# Mutating a nanobody against GTP cyclohydrolase 1

The target is GTP cyclohydrolase 1 from Alphaproteobacteria.

Target sequence: MDLCEGGLAADVNYSGTASLCGSRSRPNDADIERAVSILISATGDDPMREGLVGTPERVARAWREWFGGYAIDPATLLTRTFGEALEYQDTIMLRAIPLTSTCEHHLAPITGFAHVAYRPASRVVGISKLSRLVDAFARRLQLQERLTRQIGQTLEDVLKPRGVAVVIEASHGCMSGRGVRQHGVSMVTHCWLGEFNDDQQLRRDLLAALPLGGTGR

Starting nanobody (VHH), numbered sequentially along the chain: QVQLVESGGGLVQAGGSLRLSCAVSGRTDGIGLVGWFRQAPGKEREFVAGIIWNQRIKYVADSAKGRFTISRDNAKNSVYLQMDSLKPEDTALYYCAAEDLSIVSSDDVDDDMDYWGQGTQVTVSS

Predicted complex (target, then binder):
Amino acid sequence: MDLCEGGLAADVNYSGTASLCGSRSRPNDADIERAVSILISATGDDPMREGLVGTPERVARAWREWFGGYAIDPATLLTRTFGEALEYQDTIMLRAIPLTSTCEHHLAPITGFAHVAYRPASRVVGISKLSRLVDAFARRLQLQERLTRQIGQTLEDVLKPRGVAVVIEASHGCMSGRGVRQHGVSMVTHCWLGEFNDDQQLRRDLLAALPLGGTGR
Amino acid sequence: QVQLVESGGGLVQAGGSLRLSCAVSGRTDGIGLVGWFRQAPGKEREFVAGIIWNQRIKYVADSAKGRFTISRDNAKNSVYLQMDSLKPEDTALYYCAAEDLSIVSSDDVDDDMDYWGQGTQVTVSS
């Protein structure tokens, strides 16, 4: 239960006041730096040694970059559209979009590629917007399956296409760093909507065109 | 860096035809959509037609459908807009524009396209 018993919707909007129930302020840089120093100390190393004394500040700056996607409404990336010009049901696809995200379980990196396709009905966006859509969702705490679905659902909701396909192949730091791990293990997730959900041949054709298999080839 | 140079504008009577050309030079391996936009005085810039560089997919705005045709010459790295049955309301400054697919960051706010030409004037007399 994220809300107090009897809590109201106002308790879900956090602000700069001290949190009692459902309210919280965003930490300032000093608070972030202090937290990083504590995590460094927890390793058993000396947070004041020359190589580490600047690490809290560097992590605080990196944190804003890594999680900048929370400040972006991904739907707005798709608002400028073009009129319909397609004579047939052509698939628009951008392959091998670089993907860097953070797994919410252990804050470990997720790295790999996203492949995004849609079959337009009446609305088309610039192809570069597909990359930016991926980036906006990837720069958040994520699960790979949720990331895949969020990208696909946003395309569906904004463009209302005849079909959407999203395929992500990515490696997870927590998987590669635990126990005897083989480098090159990756997770593949899919989101199929509309015609891609209904037509196995479209899925097979799309998958056959993708450079899956760990090297991005 | 990509450079776009338009040509082919001019004065034409209603019902006439013009062919606009956009020469695309520089690093072309990262280009996505290449398109034509127009802006009449006092109006917002609007999309006219475009072509996805690598997939031969063409888009034409409803106002131009059936009258304008976009095509690409791969050998010359050029995109053409054939404008037929021109009307006075087609009078505008026509721009060629292109996307840069190497830009992946969602932090960049842009006006849909990453490169813009200087524009070529089309004037349709009644």
């Amino acid at each position: 239960m994220d809300l107090c018993e009897g809590g109201l919707a106002a308790d879900v909007n956090y602000s700069g006041t001290a949190s009692l129930c459902g309210s919280r302020s965003r930490p300032n840089d000093a608070d972030i730096e202090r937290a990083v120093s504590i995590l460094i100390s927890a390793t058993g190393d000396d947070p004041m040694r020359e190589g580490l004394v600047g690490t809290p500040e560097r992590v605080a700056r990196a944190w804003r970059e890594w999680f900048g996607g929370y400040a972006i409404d991904p739907a707005t990336l798709l608002t400028r559209t073009f009129g319909e010009a397609l004579e047939y049901q052509d698939t628009i696809m951008l392959r091998a979009i670089p993907l860097t995200s953070t797994c919410e379980h252990h804050l470990a990196p997720i790295t790999g590629f996203a492949h995004v396709a849609y079959r337009p009905a009446s609305r088309v966006v610039g192809i570069s917007k597909l990359s930016r859509l991926v980036d906006a969702f990837a720069r958040r705490l994520q699960l790979q399956e949720r990331l895949t679905r969020q990208i696909g659902q946003t395309l569906e909701d904004v463009l209302k296409p005849r079909g959407v396909a999203v395929v992500i192949e990515a490696s997870h730091g927590c998987m590669s760093g635990r126990g005897v791990r083989q480098h090159g293990v990756s997770m593949v997730t899919h989101c199929w909507l509309g015609e891609f959900n209904d037509d196995q041949q479209l899925r097979r054709d799309l998958l056959a065109a993708l450079p899956l298999g760990g090297t991005g080839r | 860096q990509v450079q776009l140079v338009e040509s082919g504008g001019g004065l034409v009577q209603a019902g006439g035809s013009l062919r606009l050309s956009c020469a695309v030079s520089g690093r072309t391996d990262g280009i996505g959509l290449v398109g034509w936009f127009r802006q009449a005085p006092g109006k917002e810039r609007e999309f006219v037609a475009g072509i996805i560089w690598n997939q031969r997919i063409k888009y034409v705005a409803d106002s131009a459908k059936g009258r304008f045709t976009i095509s690409r010459d791969n050998a010359k790295n050029s995109v053409y807009l054939q404008m037929d049955s021109l009307k006075p309301e087609d009078t505008a400054l026509y721009y060629c524009a292109a996307e840069d697919l190497s830009i992946v960051s969602s932090d960049d706010v842009d006006d849909d396209m990453d490169y813009w030409g200087q524009g070529t004037q089309v004037t349709v007399s009644s």

Every structure and outcome described here comes from computational prediction, and none has been measured.

## CDR3 and the target's basic residues

The first mutant changes the binder's aspartate 110 to leucine, which is predicted to be harmless. Asp110, in CDR3, forms a salt bridge with target Lys129, whereas leucine only grazes target Arg80. Elsewhere, binder Lys58 comes to rest against target Glu87, which may offset the loss. With no net gain, the starting design remains the template, the best design so far and the one from which each new mutant is made.

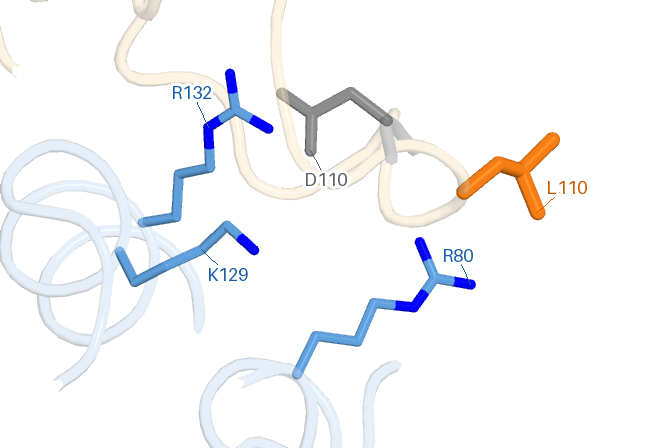
Aspartate 110 (gray) to leucine (orange), with target Arg80, Lys129 and Arg132 in blue. These views use one predicted model apiece and draw its polar contacts as dashes; some don't hold up in repeat predictions, and the text doesn't count them.

Changing serine 105 to tyrosine also leaves predicted binding about the same. This CDR3 serine only brushes target Arg132, Asp135 and Arg139, while tyrosine lies against Arg139, a common pairing for an aromatic ring. However, binder Val104 loses its packing with target Ser131, as does binder Ser106 with target Ala136. The gain and losses seem to cancel, and the template keeps serine.

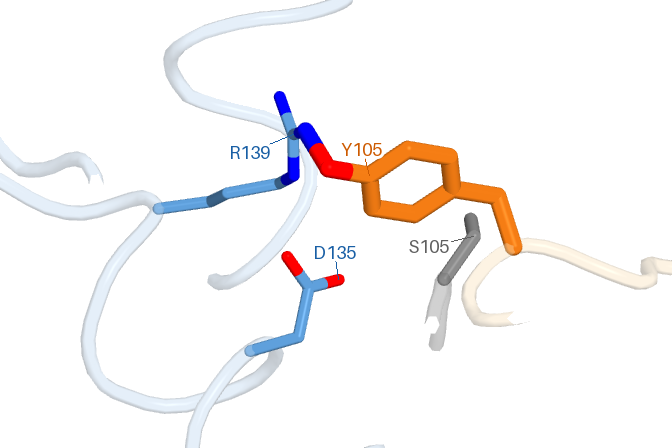
Serine 105 to tyrosine, with target Asp135 and Arg139.

## The target helix around Ile127 and Ser131

Mutating glutamate 99 to serine is predicted to be harmful. From CDR3, Glu99 lies against target Gly126 and Ser128 and hydrogen-bonds to the Ser128 side chain and the backbone of Ile127 and Ser128. Backbone NH groups at the start of a helix are good partners for a carboxylate, and serine, short and neutral, probably cannot take over that role. The mutant cannot be placed reliably on the target, and Glu99 stays.

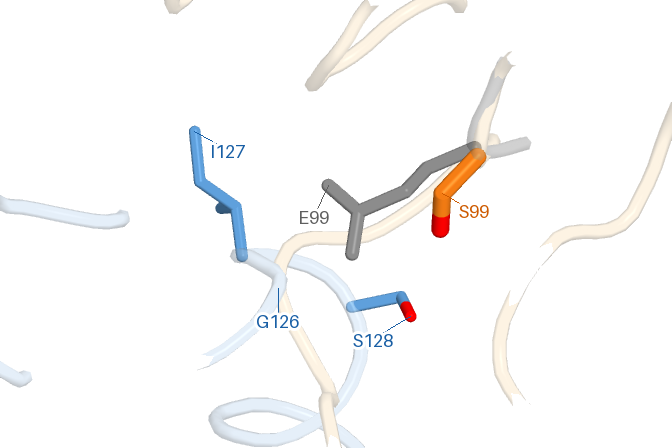
Glutamate 99 to serine, overlaid on the template's pose, with target Gly126, Ile127 and Ser128.

With glycine 32 to aspartate, in CDR1, predicted binding is weaker. Gly32 has no consistent contact with the target, and the mutant's binding position is uncertain, so contacts do not explain the result. The loop may need glycine's flexibility, or there may be no room for a charged side chain. The mutation is dropped.

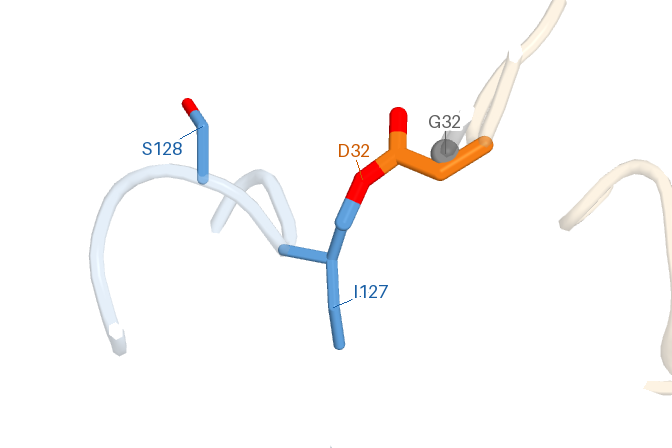
Glycine 32 to aspartate, with target Ile127 and Ser128.

The modelled interface deteriorates on changing valine 104 to glutamate. Val104, in CDR3, rests against target Ser131, but with glutamate no dependable arrangement of the complex emerges. A plausible reason is that a long, charged side chain gives up water here without finding a compensating partner. The template is unchanged.

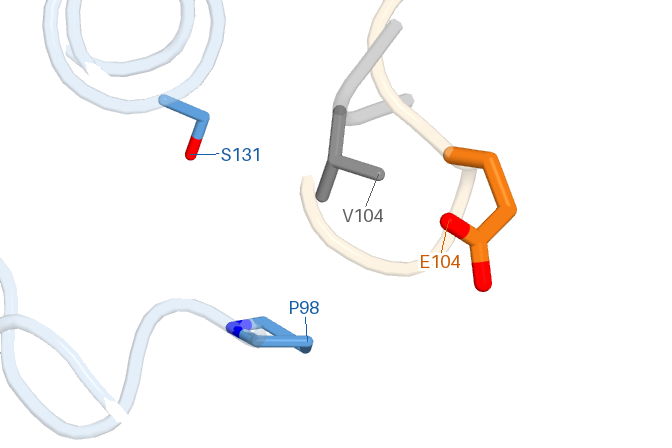
Valine 104 to glutamate, with target Pro98 and Ser131.

## CDR2 and the surface at Leu86 and Val124

Changing tyrosine 59 to leucine makes predicted binding much stronger. Both side chains reach from CDR2 to target Leu86 and Val124, and the smaller, wholly nonpolar leucine may fit this aliphatic surface better than a rigid ring with a hydroxyl. Over in CDR3, the backbones of Ser105 and Asp108 gain hydrogen bonds to target Arg132.

Because the local partners stay the same, they do not by themselves explain so large a gain. The new bonds in another loop suggest that the whole nanobody settles differently. This mutant becomes the template.

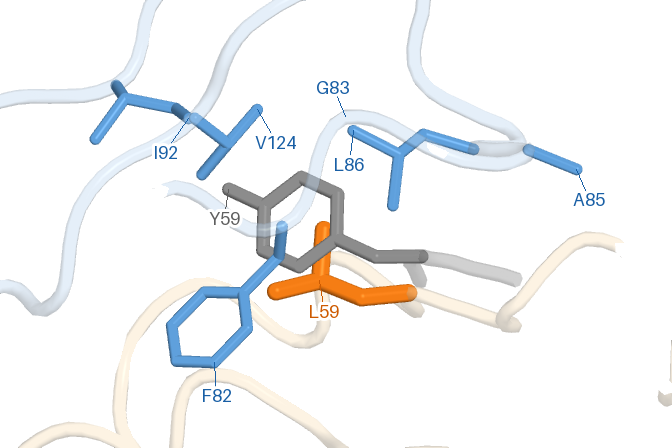
Tyrosine 59 to leucine, with target Phe82, Ala85, Leu86, Ile92 and Val124.

## CDR3 along the target from Ser128 to Arg139

The mutation of serine 106 to isoleucine is predicted to be helpful. The binder's serine hydrogen-bonds to target Asp135 and Arg139 and sits against Asp135 and Ala136. Isoleucine gives up the hydroxyl's bonds but keeps that packing and a backbone hydrogen bond to Asp135, while extending its packing to target Ile72 and Arg139.

Nearby, the backbone of binder Ile103 gains a hydrogen bond to target Arg132, binder Val104 meets target Ser128, and binder Asp110 leans on Arg132. Surface hydrogen bonds compete with water, so covering more nonpolar surface is probably the better bargain here. Ile106 joins Leu59 in the template.

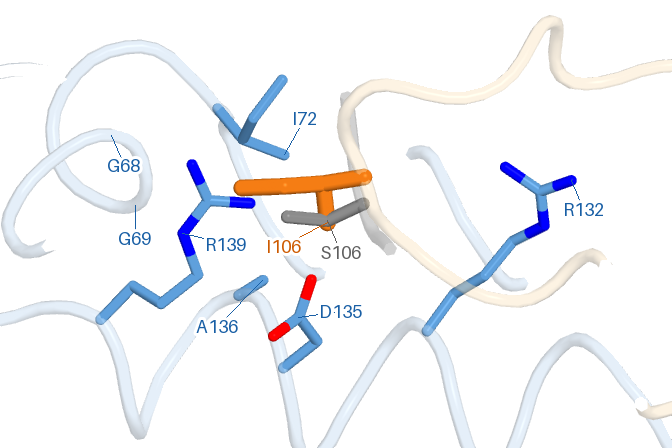
Serine 106 to isoleucine, with target Ile72, Arg132, Asp135, Ala136 and Arg139.

On changing serine 105 to aspartate, the modelled interface deteriorates sharply. In this template, Ser105 hydrogen-bonds to target Arg139 and, through its backbone, to target Arg132. Aspartate holds no lasting contact with the target. Binder Ile103 also loses its bond to Arg132, and binder Val104 comes away from target Ser128 and Ser131.

An acid might look attractive near arginines, but target Asp135 is close too, and the binder's loop is already rich in aspartates. Repulsion may displace the loop, which would fit the earlier tolerance of a bulky but neutral tyrosine. Ser105 is retained.

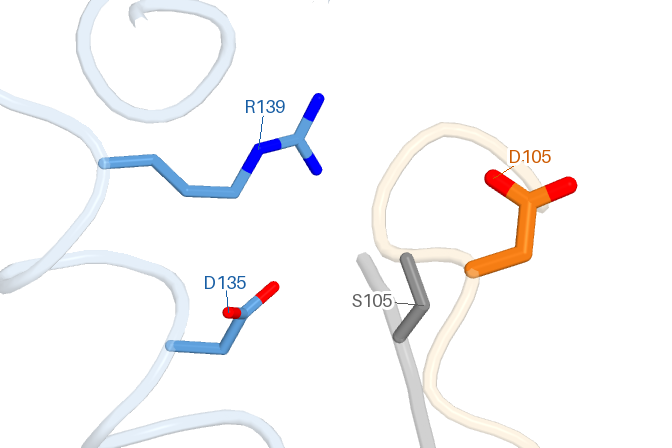
Serine 105 to aspartate, with target Asp135 and Arg139.

Valine 104 to serine is predicted to be harmless. Valine's packing against target Ser128 and Ser131 gives way to a hydrogen bond between the serine's backbone and that of target Arg132, and binder Leu59 loses touch with target Ala85. The exchange appears roughly even, and it is not carried forward.

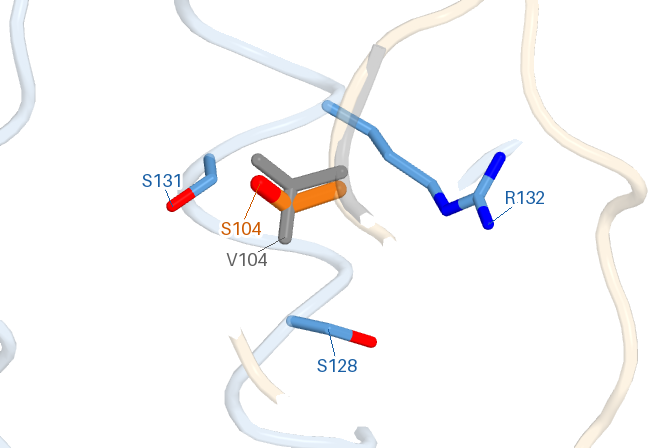
Valine 104 to serine, with target Ser128, Ser131 and Arg132.

Predicted binding hardly moves with valine 104 to isoleucine. The larger side chain still meets target Ser131 and touches target Pro98 in place of Ser128, while binder Ile103 loses its backbone bond to target Arg132. Since serine and isoleucine both serve about as well as valine, glutamate's problem on the earlier template was more likely its charge or reach than the loss of valine's packing. Val104 stays.

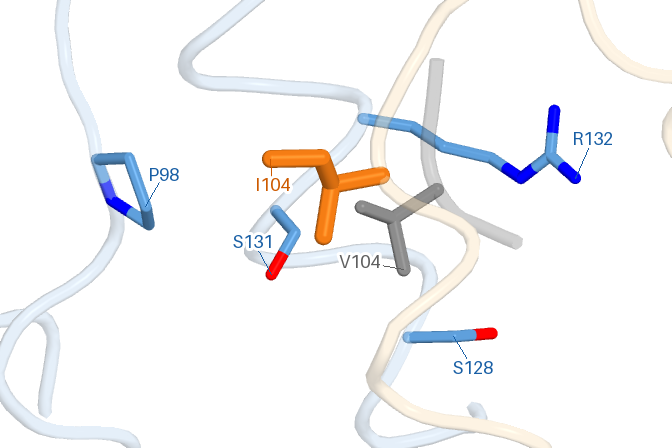
Valine 104 to isoleucine, with target Pro98, Ser128, Ser131 and Arg132.

## Around the target's Phe82

Changing leucine 33 to methionine, in CDR1, makes no clear difference to predicted binding. Either side chain lies against target Phe82, which the binder's framework residues Phe37 and Phe47 also contact. Leucine and methionine are nonpolar and similar in size, so they probably cover the ring about equally well. The template keeps leucine.

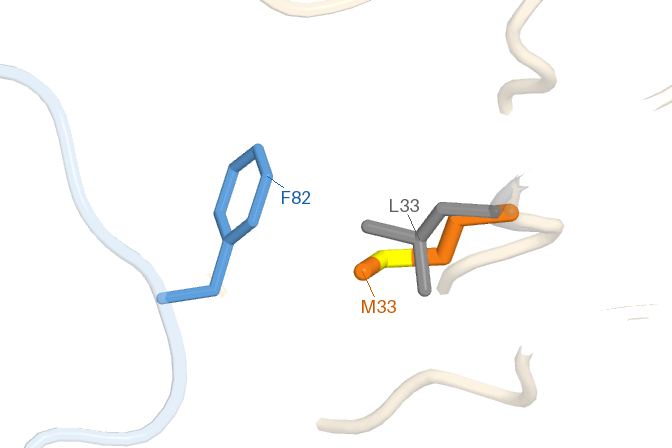
Leucine 33 to methionine, with target Phe82.

The modelled interface improves with methionine 113 to phenylalanine. Met113, in CDR3, makes no persistent contact with the target, whereas phenylalanine reaches target Phe82. Next door, binder Asp112 gains a salt bridge with target Lys129, and the backbone of binder Asp111 loses its hydrogen bond to that lysine. The new ring probably helps to enclose Phe82, which sits in a loop, though the rearranged polar contacts may contribute too. Phe113 enters the template.

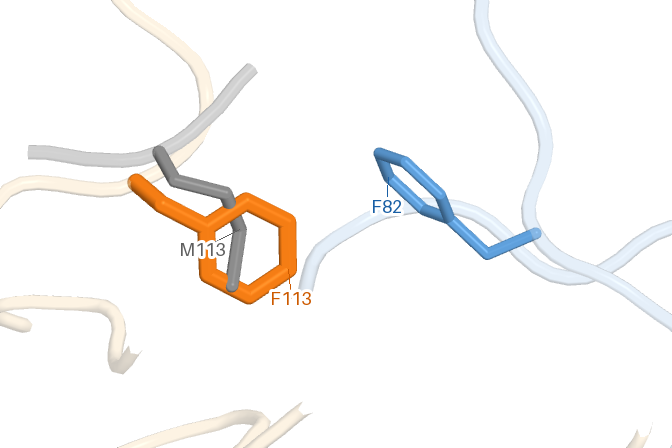
Methionine 113 to phenylalanine, with target Phe82.

## CDR2 at target Ile92 and CDR3 at target Arg132

Isoleucine 57 to glutamate is predicted to be very harmful. Ile57, in CDR2, nestles against target Asp90 and Ile92, and the mutant has no trustworthy placement on the target. Glutamate would remove nonpolar cover from Ile92 and bring a negative charge up to Asp90, and either effect could contribute. The template retains Ile57.

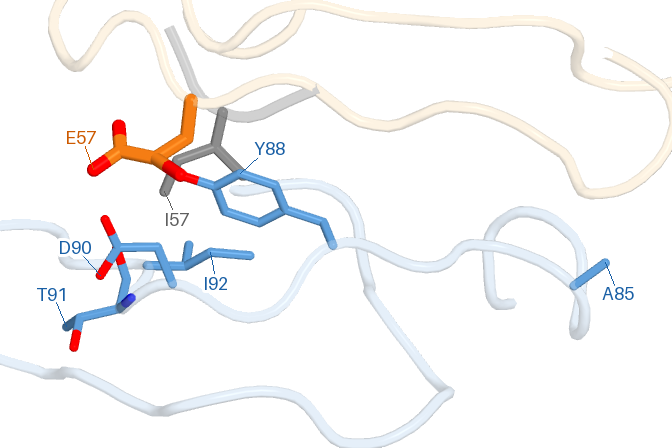
Isoleucine 57 to glutamate, with target Ala85, Tyr88, Asp90, Thr91 and Ile92.

Mutating valine 109 to leucine leaves predicted binding much as it was. Before and after, this CDR3 residue hydrogen-bonds to target Arg132 through its backbone, which is probably why a similar side chain changes little. The mutation is not adopted.

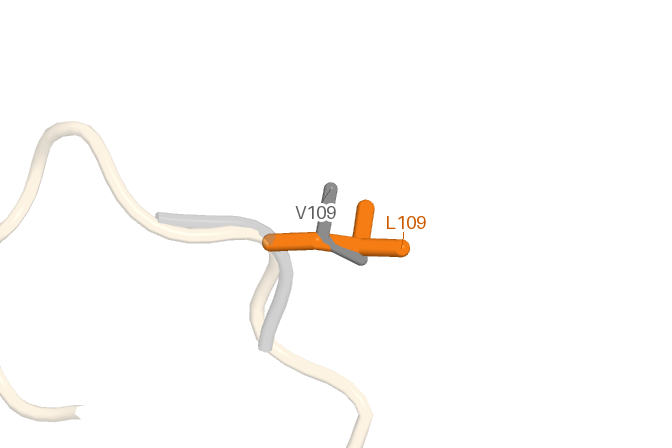
Valine 109 to leucine, with no target residue near enough to be drawn.

## What this target wants from a binder

The best design overall carries tyrosine 59 to leucine, serine 106 to isoleucine and methionine 113 to phenylalanine. Its predicted binding is much stronger than that of the starting nanobody, and its interface is modelled with confidence.

Final sequence: QVQLVESGGGLVQAGGSLRLSCAVSGRTDGIGLVGWFRQAPGKEREFVAGIIWNQRIKLVADSAKGRFTISRDNAKNSVYLQMDSLKPEDTALYYCAAEDLSIVSIDDVDDDFDYWGQGTQVTVSS

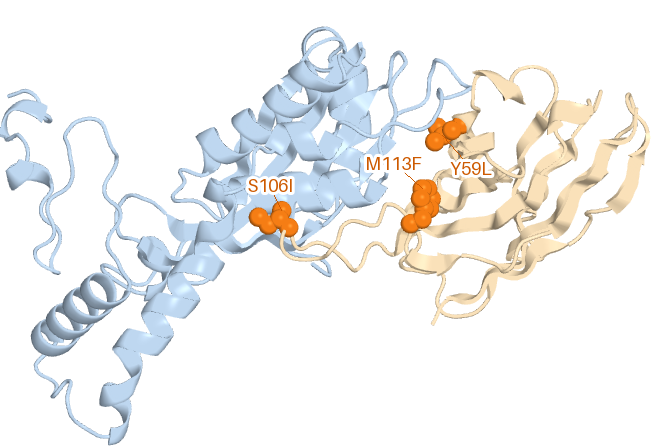
The whole final complex, with the target in pale blue, the binder in pale orange and the side chains that differ from the start as orange spheres.

The predictions favor well-fitted nonpolar side chains on the target's hydrophobic patches. Target Phe82 is met by binder Leu33, Phe37, Phe47 and Phe113, with methionine an acceptable substitute at 33. In CDR2, they favor isoleucine at 57, against target Ile92, and leucine over tyrosine at 59, which ends up against target Ala85 and Val124. At binder position 106, they favor isoleucine, which reaches target Ile72 and Ala136, even at the cost of serine's hydrogen bonds.

Among polar contacts, the predictions favor keeping binder Glu99 against the backbone of target Ile127 and Ser128, and a CDR3 shape that offers the backbone of residues 105, 108 and 109 to target Arg132. Binder Asp107, Asp110 and Asp112 pair with the target's basic residues, although Asp110 can be replaced in the starting design at little predicted cost.

Binder positions 104, 105 and 109 tolerate the neutral substitutions tried. The thing to avoid is adding negative charge simply because the target displays arginines and a lysine: the acids introduced at binder positions 32 and 104 weaken predicted binding, and those at 57 and 105 weaken it greatly.